# Mutating a nanobody against a *Streptacidiphilus* pyridoxamine 5'-phosphate oxidase family protein

The target, a pyridoxamine 5'-phosphate oxidase family protein or possibly one domain of it: MTTLPAQHLDRADALDLLATARTGRVIYTVAAMPAVWPSFFQVAPDGGVLLRTPAGSEPARAVGGTLVAFEADRLDDDGGGWCVTLLGRAVVSAGDGATGAVEIHILPEAVHGRLFPALADG

The starting nanobody, numbered sequentially rather than by an antibody scheme: QVQLVESGGGLVQPGGRLRLSCAASGFESPPVLFQWYRQSPGTERELVAAIFLPGDFTDYGDSVKGRFTISRDNAKTTVYLEMNSLKPEDTATYYCSAAKNLRSYWGRGTQVTVSS

Computed backbone of the complex, before any changes:
């Protein structure tokens, strides 16, 4: 096995990478089971994640006041790339009433970035 | 002050090659991302190539893949775009862009013209 270990990025570089992505996924818990919700998002001025979801959606009902994760990544066909995971409490607030959506703000309480080298030949 | 300065543009015949440079200054530490965009009059800017400085991962627009190569120097202050097999459709103003501290920075552009 010649796979190289992933490199970790400092918080500032991880947030900069996160801001280069357009989509990611919220990772949360429903009924003691992990759940995943994909979404477009933006990075807020505080370094947290802002996203919108329909007001009746599972994450709109499940995540408020809880600790959740958000993940975005870029991976090449050979496995190389990066990922960023942001962990923090989620605040759900009313969005634009015309769209029937709520806004979810995930606070940047922990931010981890990793680099993945390309998969090496055997 | 942060500055991005593009150079290396010019007039070239179809099938020719050019090398663009983007000199970055004023950053306290290297940006995480450099990009080349291009724009022809009356169109929106189009992503040409990107390099992510951590890990040197690259990406390319479909229309230039296989013909253009993005790279950088060891000091991470200059980014290059090697353009081969140039076509008239590649005629545009080419802009360098960098991302750092949740901000985007842009150069003023350099003109590339591909014509007979």
């Amino acid at each position: 096995m010649t796979t190289l270990p992933a490199q970790h990025l400092d918080r500032a570089d991880a947030l900069d990478l996160l801001a280069t992505a357009r989509t990611g996924r919220v990772i949360y818990t429903v009924a003691a089971m992990p759940a995943v919700w994909p979404s477009f998002f933006q990075v807020a001025p505080d370094g947290g994640v802002l996203l919108r979801t329909p007001a009746g959606s599972e994450p709109a009902r499940a995540v408020g006041g809880t600790l959740v994760a958000f993940e975005a990544d870029r991976l090449d066909d050979d496995g190389g790339g990066w990922c960023v995971t942001l962990l923090g409490r989620a605040v759900v607030s009313a969005g634009d009433g015309a769209t029937g959506a709520v806004e979810i703000h995930i606070l940047p309480e922990a931010v981890h970035g990793r680099l993945f080298p390309a998969l090496a030949d055997g | 002050q942060v500055q991005l300065v593009e150079s290396g543009g010019g007039l070239v015949q179809p099938g020719g090659r050019l090398r663009l440079s983007c000199a970055a200054s004023g950053f306290e530490s290297p940006p995480v991302l450099f990009q080349w965009y291009r724009q022809s009059p009356g169109t929106e800017r189009e992503l040409v190539a990107a390099i992510f400085l951590p890990g040197d991962f690259t990406d390319y627009g479909d229309s230039v893949k296989g013909r253009f190569t993005i790279s950088r120097d060891n000091a991470k202050t200059t980014v290059y775009l090697e353009m081969n097999s140039l076509k008239p459709e590649d005629t545009a103003t080419y802009y360098c862009s960098a991302a750092k501290n949740l901000r985007s920075y842009w150069g003023r552009g350099t003109q590339v013209t591909v014509s007979s």

Nothing here was measured: every structure and every effect on binding is a computed prediction.

## 1. N101Q

If we introduce N101Q, we see much looser predicted binding. In the starting design, CDR3 residue N101 makes a backbone hydrogen bond to the target's D16, on a helix. The mutant has no reliable pose. Glutamine is only one methylene longer, and a backbone bond should not need a particular side chain, so the contacts leave this unexplained. We keep N101.

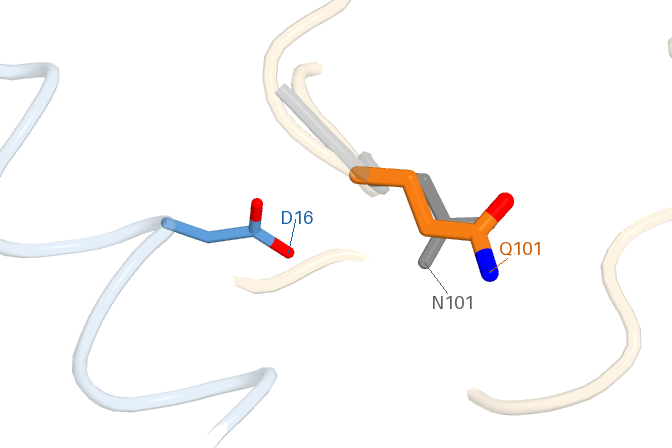
N101Q beside the target's D16, with the old side chain gray, the new one orange and target residues blue. Dashes in these pictures mark polar contacts in a single prediction; the discussion ignores those that don't recur across predictions.

## 2. G55R

Predicted binding after G55R is far weaker. G55, in CDR2, only grazes the target's L115, and with arginine there the complex cannot be placed with confidence. Perhaps the loop needs glycine's backbone freedom, or has little room for a side chain. G55 stays.

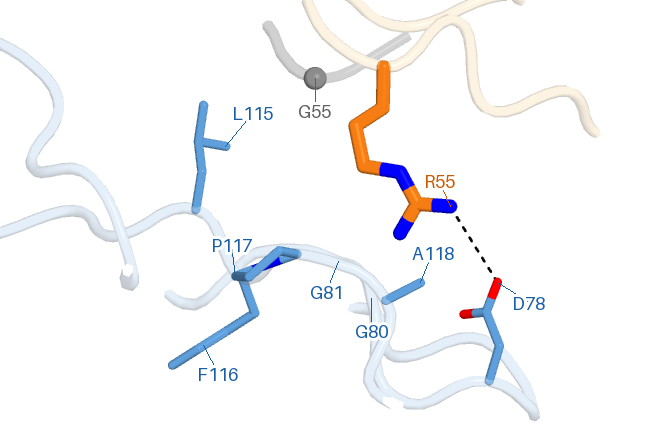
G55R with the target's D78, G80, G81 and L115 through A118.

## 3. V32K, P54V and F57Y

The mutant carrying V32K, P54V and F57Y is predicted to bind more tightly than the starting design. In CDR1, V32 lay against the target's D13, D16 and L17. Lysine keeps only D13 but adds a salt bridge to it, a natural match for this acidic helix. In CDR2, V54 keeps the proline's contact with target L115 and gives up L9, while the ring at 57 shifts from target G80 and G81 to G81 and W82.

The neighbors adjust too. The binder's L33 trades target T20 for D16, and its F52 trades T20 and R74 for L9 and D13. We cannot divide the credit among the mutations, and all three enter the current lead.

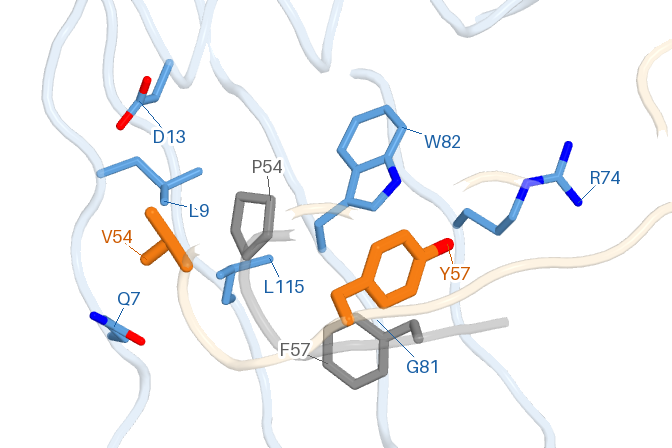
F57Y and P54V with target residues including L9, G81, W82 and L115.

## 4. A99I and K100Q

If I had to sum up the prediction for A99I with K100Q in a word, it would be "better". Both are in CDR3. A99 hardly reached the target's D16, whereas the larger isoleucine packs against it. The binder's K100 began with a salt bridge to target D13, but in the current lead it merely brushes D16, as does the glutamine replacing it. The added packing is a plausible source of the gain, though neither mutation is tested alone. Both are carried forward.

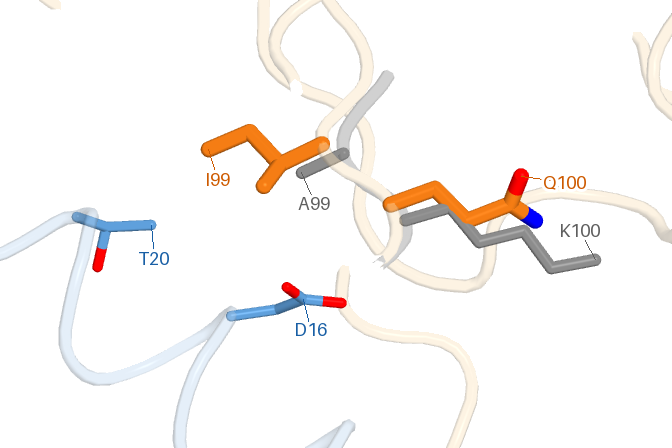
A99I and K100Q with the target's D16 and T20.

## 5. Q100L

Predicted binding with Q100L holds about level. Leucine skims the target's D16 just as glutamine did, and the binder's Y57 loses a contact with target L115 at no evident cost. Position 100 seems too peripheral for polarity to matter much. The current lead keeps Q100.

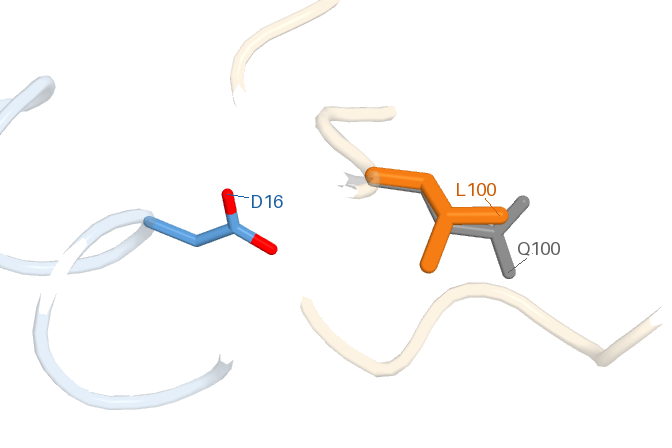
Q100L beside the target's D16.

## 6. K32H, G55H and D59Y

Against this target, K32H, G55H and D59Y together are predicted to be strongly unfavorable. No dependable pose emerges, so we can only look at what is given up. In the current lead, K32 forms a salt bridge with target D13, and CDR2 residue D59 forms one with target R74, despite lying near the like-charged D76. Mostly neutral histidine and uncharged tyrosine would replace neither. H55 also puts a ring where glycine just grazed target Q7 and L115. Any of these could be responsible, and none is kept.

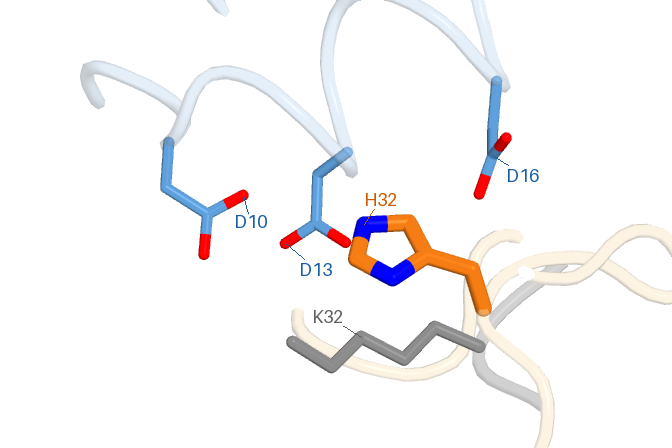
K32H, laid onto the earlier design's pose, with the target's D10, D13 and D16.

## 7. L33V, Y57S and I99Y

With L33V, Y57S and I99Y introduced, we expect far looser binding. In the current lead, L33 rests on target D16 and L17, Y57 on G81, W82 and L115, and I99 on D16. Valine shortens the first side chain, serine strips the ring from the second, and tyrosine adds bulk to the third. Disrupted packing is a reasonable guess, but the mutant has no trustworthy pose to check. We drop it.

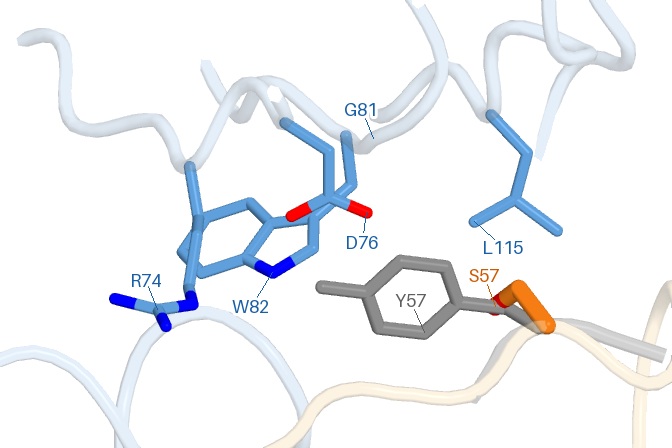
Y57S, laid onto the earlier design's pose, with the target's R74, D76, G81, W82 and L115.

## 8. K32I, L33F and D59G

Binding after K32I, L33F and D59G is computed to be much weaker, and the pose is unresolved. Isoleucine and glycine cannot make the salt bridges to target D13 and R74, and phenylalanine enlarges the residue lying on target D16 and L17. As in mutant 6, both charge pairs go at once, which suggests they matter without isolating either. The current lead is unchanged.

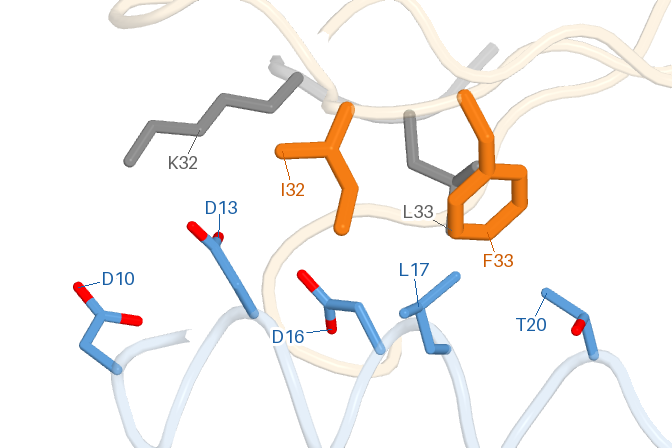
L33F and K32I with the target's D10, D13, D16, L17 and T20.

## 9. L33F and G55D

The L33F, G55D mutant is modelled to bind far less tightly than the current lead. F33 keeps target L17 but exchanges D16 for T20. D55 presses on target L115, while the binder's Y57 loses that same leucine. A carboxylate is a poor partner for a hydrophobic side chain, although any replacement of this glycine may be costly, and the ring at 33 could contribute too. Neither mutation is kept.

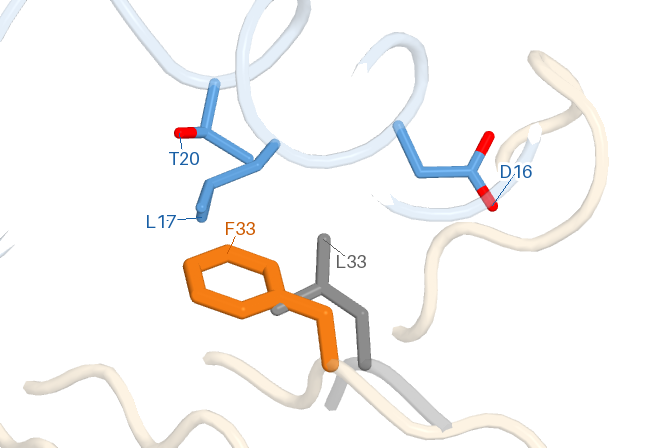
L33F with the target's D16, L17 and T20.

## 10. T58E

In a word, the prediction for T58E is "neutral". CDR2 residue T58 started with a backbone hydrogen bond to target R74, but by now it is only in marginal contact with target D76, and so is glutamate. The new negative charge presumably stays far enough from that aspartate to matter little. T58 remains.

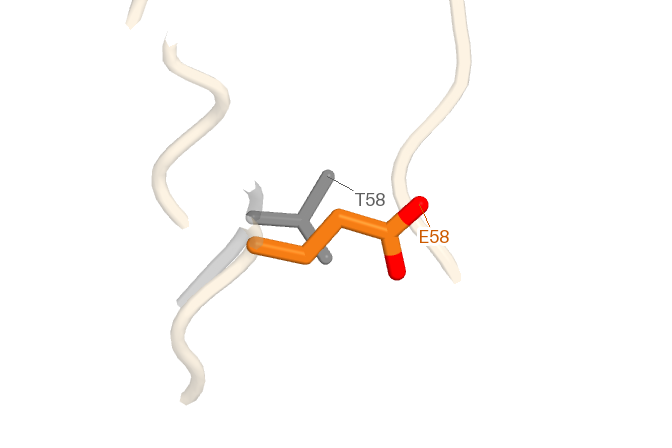
T58E, with no target residue close enough to be drawn.

## 11. Q35T and Y57R

Predicted binding with Q35T and Y57R worsens sharply, leaving no credible pose. Q35, in CDR1, scarcely meets the target's T20, whereas Y57 covers target G81, W82 and L115. I suspect a flexible, charged arginine substitutes poorly for a ring on that largely nonpolar patch, but Q35T could also disturb the nanobody itself. We take neither.

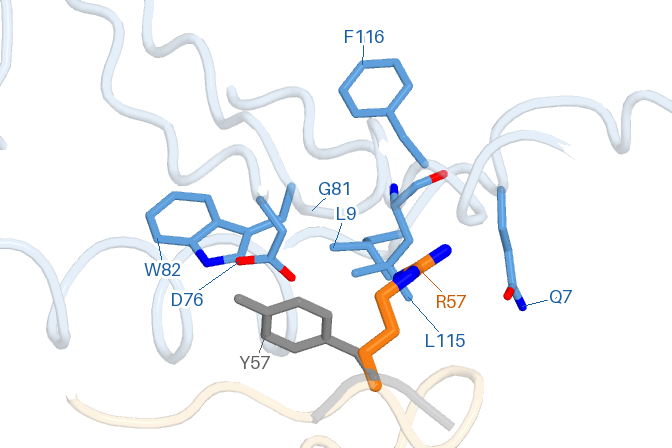
Y57R, laid onto the earlier design's pose, with target residues including D76, G81, W82 and L115.

## 12. L102G

For L102G against this target, the prediction is strongly unfavorable. CDR3 residue L102 packs against the target's L15 and V43 and makes a backbone hydrogen bond to D16. Glycine keeps the hydrogen bond but loses both hydrophobic contacts, and a new contact between the binder's Q35 and target T20 does not compensate. Because this is a single mutation, it is good evidence that the leucine side chain matters, probably by covering that nonpolar spot. L102 stays.

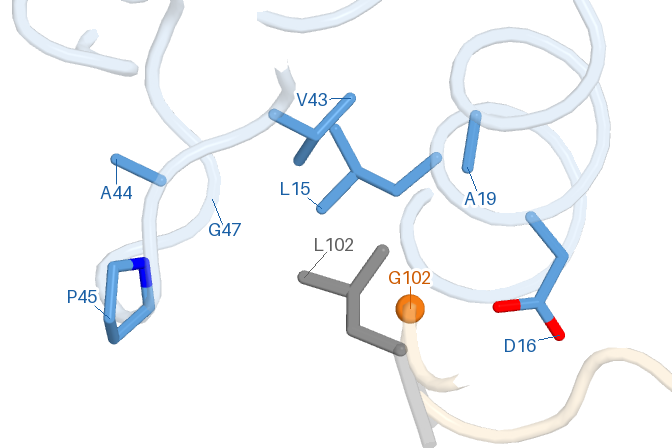
L102G with target residues including L15, D16, A19 and V43.

## 13. L33K, I99R and L102E

If we make L33K, I99R and L102E, the model gives much looser binding and no settled pose. Three hydrophobic contact residues become charged. K33 and R99 might in principle pair with the target's D16, but L33 also covered target L17, and E102 would bring a carboxylate to target L15 and V43. Nearby acidic residues apparently do not make up for lost nonpolar packing. The mutant is set aside.

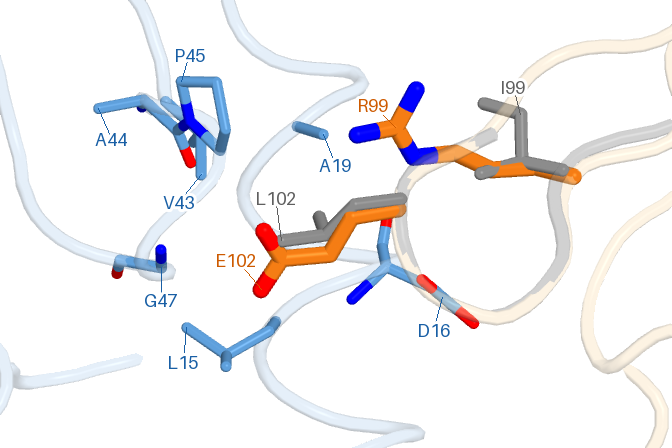
L102E and I99R, laid onto the earlier design's pose, with target residues including L15, D16 and V43.

## 14. F52G and Y57H

Binding after F52G and Y57H is expected to be far weaker. In the current lead, F52 reaches from CDR2 to the target's L9, D13, L17 and L115. Glycine removes that whole ring, and histidine offers target G81, W82 and L115 a smaller, more polar ring than tyrosine. The pose is too uncertain to read, so lost hydrophobic cover is only an inference. Both original aromatics are retained.

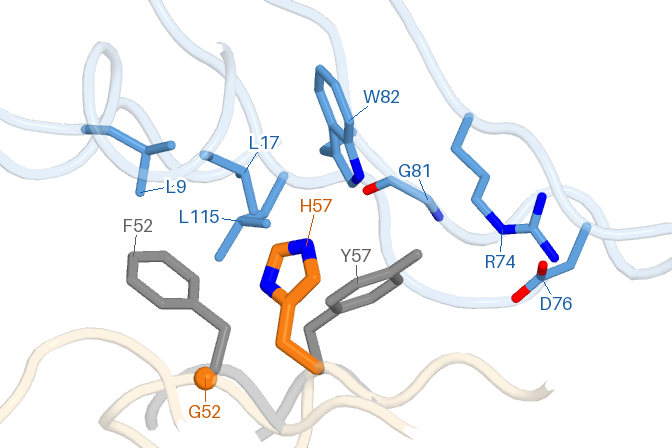
Y57H and F52G, laid onto the earlier design's pose, with target residues including L9, L17, W82 and L115.

## 15. V54Q

The V54Q mutant is predicted to bind more tightly than the current lead. V54 packed on the target's L115, yet glutamine makes no consistent target contact. The gains appear elsewhere: the binder's K32 adds a salt bridge to target D10, and its Y57 reaches target L17. A polar residue that can face solvent may let the nanobody seat a little differently. This mutant becomes the current lead.

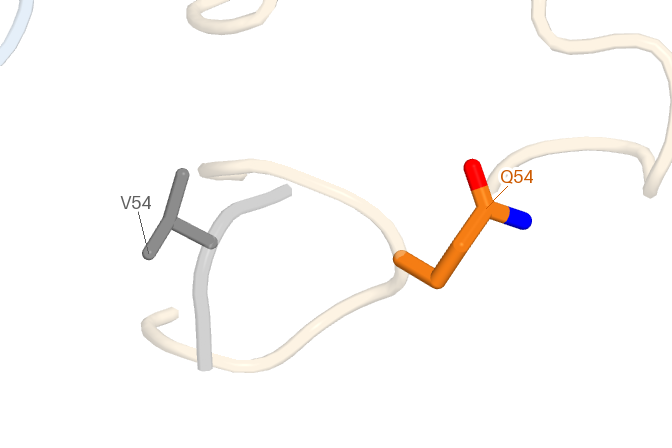
V54Q, with the old binder laid onto the new pose and no target residue close enough to be drawn.

## 16. G55L, D59N and N101H

My short verdict on the prediction for G55L, D59N and N101H is "much worse". L55 packs on target L9 and L115, where glycine had no steady contact. N59 exchanges the salt bridge to target R74 for a hydrogen bond and packing, and the binder's Y60 gains a backbone hydrogen bond to that arginine. H101 preserves the backbone bond to target D16.

Meanwhile, the binder's K32 loses its bridge to target D10 and its packing on D13, and F52 loses target L9. Leucine may be displacing F52, but the three mutations cannot be separated. None is adopted.

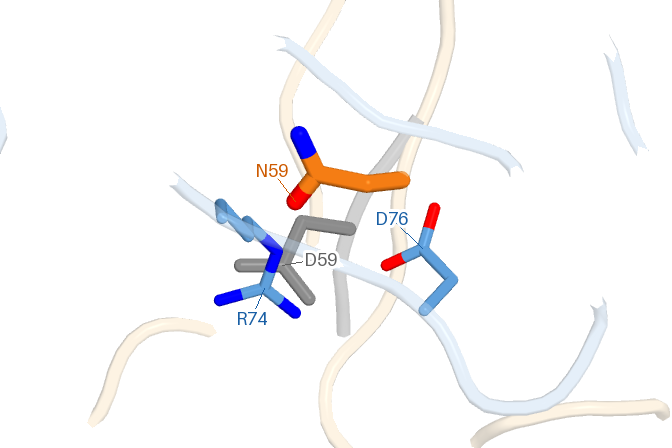
D59N with the target's R74 and D76.

## The resulting design

The best design is mutant 15, which differs from the start by V32K, P54Q, F57Y, A99I and K100Q. It is predicted to bind far better than the start, with moderate confidence in the modelled interface.

Its sequence: QVQLVESGGGLVQPGGRLRLSCAASGFESPPKLFQWYRQSPGTERELVAAIFLQGDYTDYGDSVKGRFTISRDNAKTTVYLEMNSLKPEDTATYYCSAIQNLRSYWGRGTQVTVSS

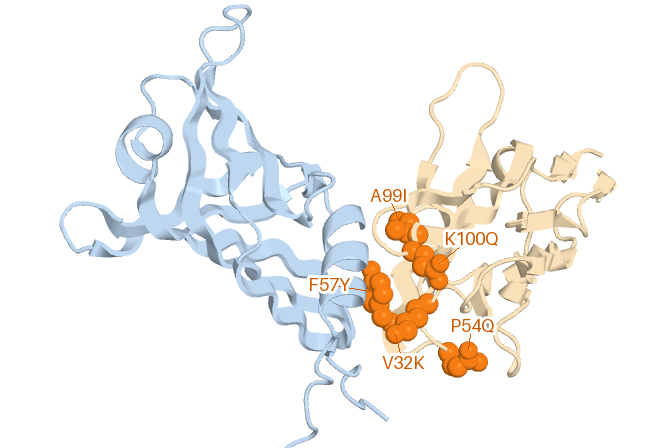
The whole final complex, with the target pale blue, the binder pale orange and side chains that differ from the start as orange spheres.

## What the predictions favor

Around the target's acidic helix, the predictions favor lysine at binder position 32, pairing with target D10 and D13. They favor aliphatic residues beside it: L33 on target D16 and L17, and I99 on D16. The binder's N101 and L102 make backbone hydrogen bonds to that same aspartate, and L102 needs its hydrophobic side chain for target L15 and V43.

In CDR2, they favor two aromatics, F52 over target L9, D13, L17 and L115, and Y57 over L17, G81 and W82. The binder's D59 supplies an acid for target R74. Position 54 does better as a non-contacting glutamine than as valine, while 58 and 100 tolerate the substitutions tried.

The clearest things to avoid are arginine at binder position 55, glutamine at 101 and glycine at 102, each sharply unfavorable in the predictions on its own. Every mutant that replaces G55, removes the salt bridges, or shrinks or charges the main packing residues of the later leads (33, 52, 57, 99 and 102) also fares poorly, though most of that evidence comes from combined mutations.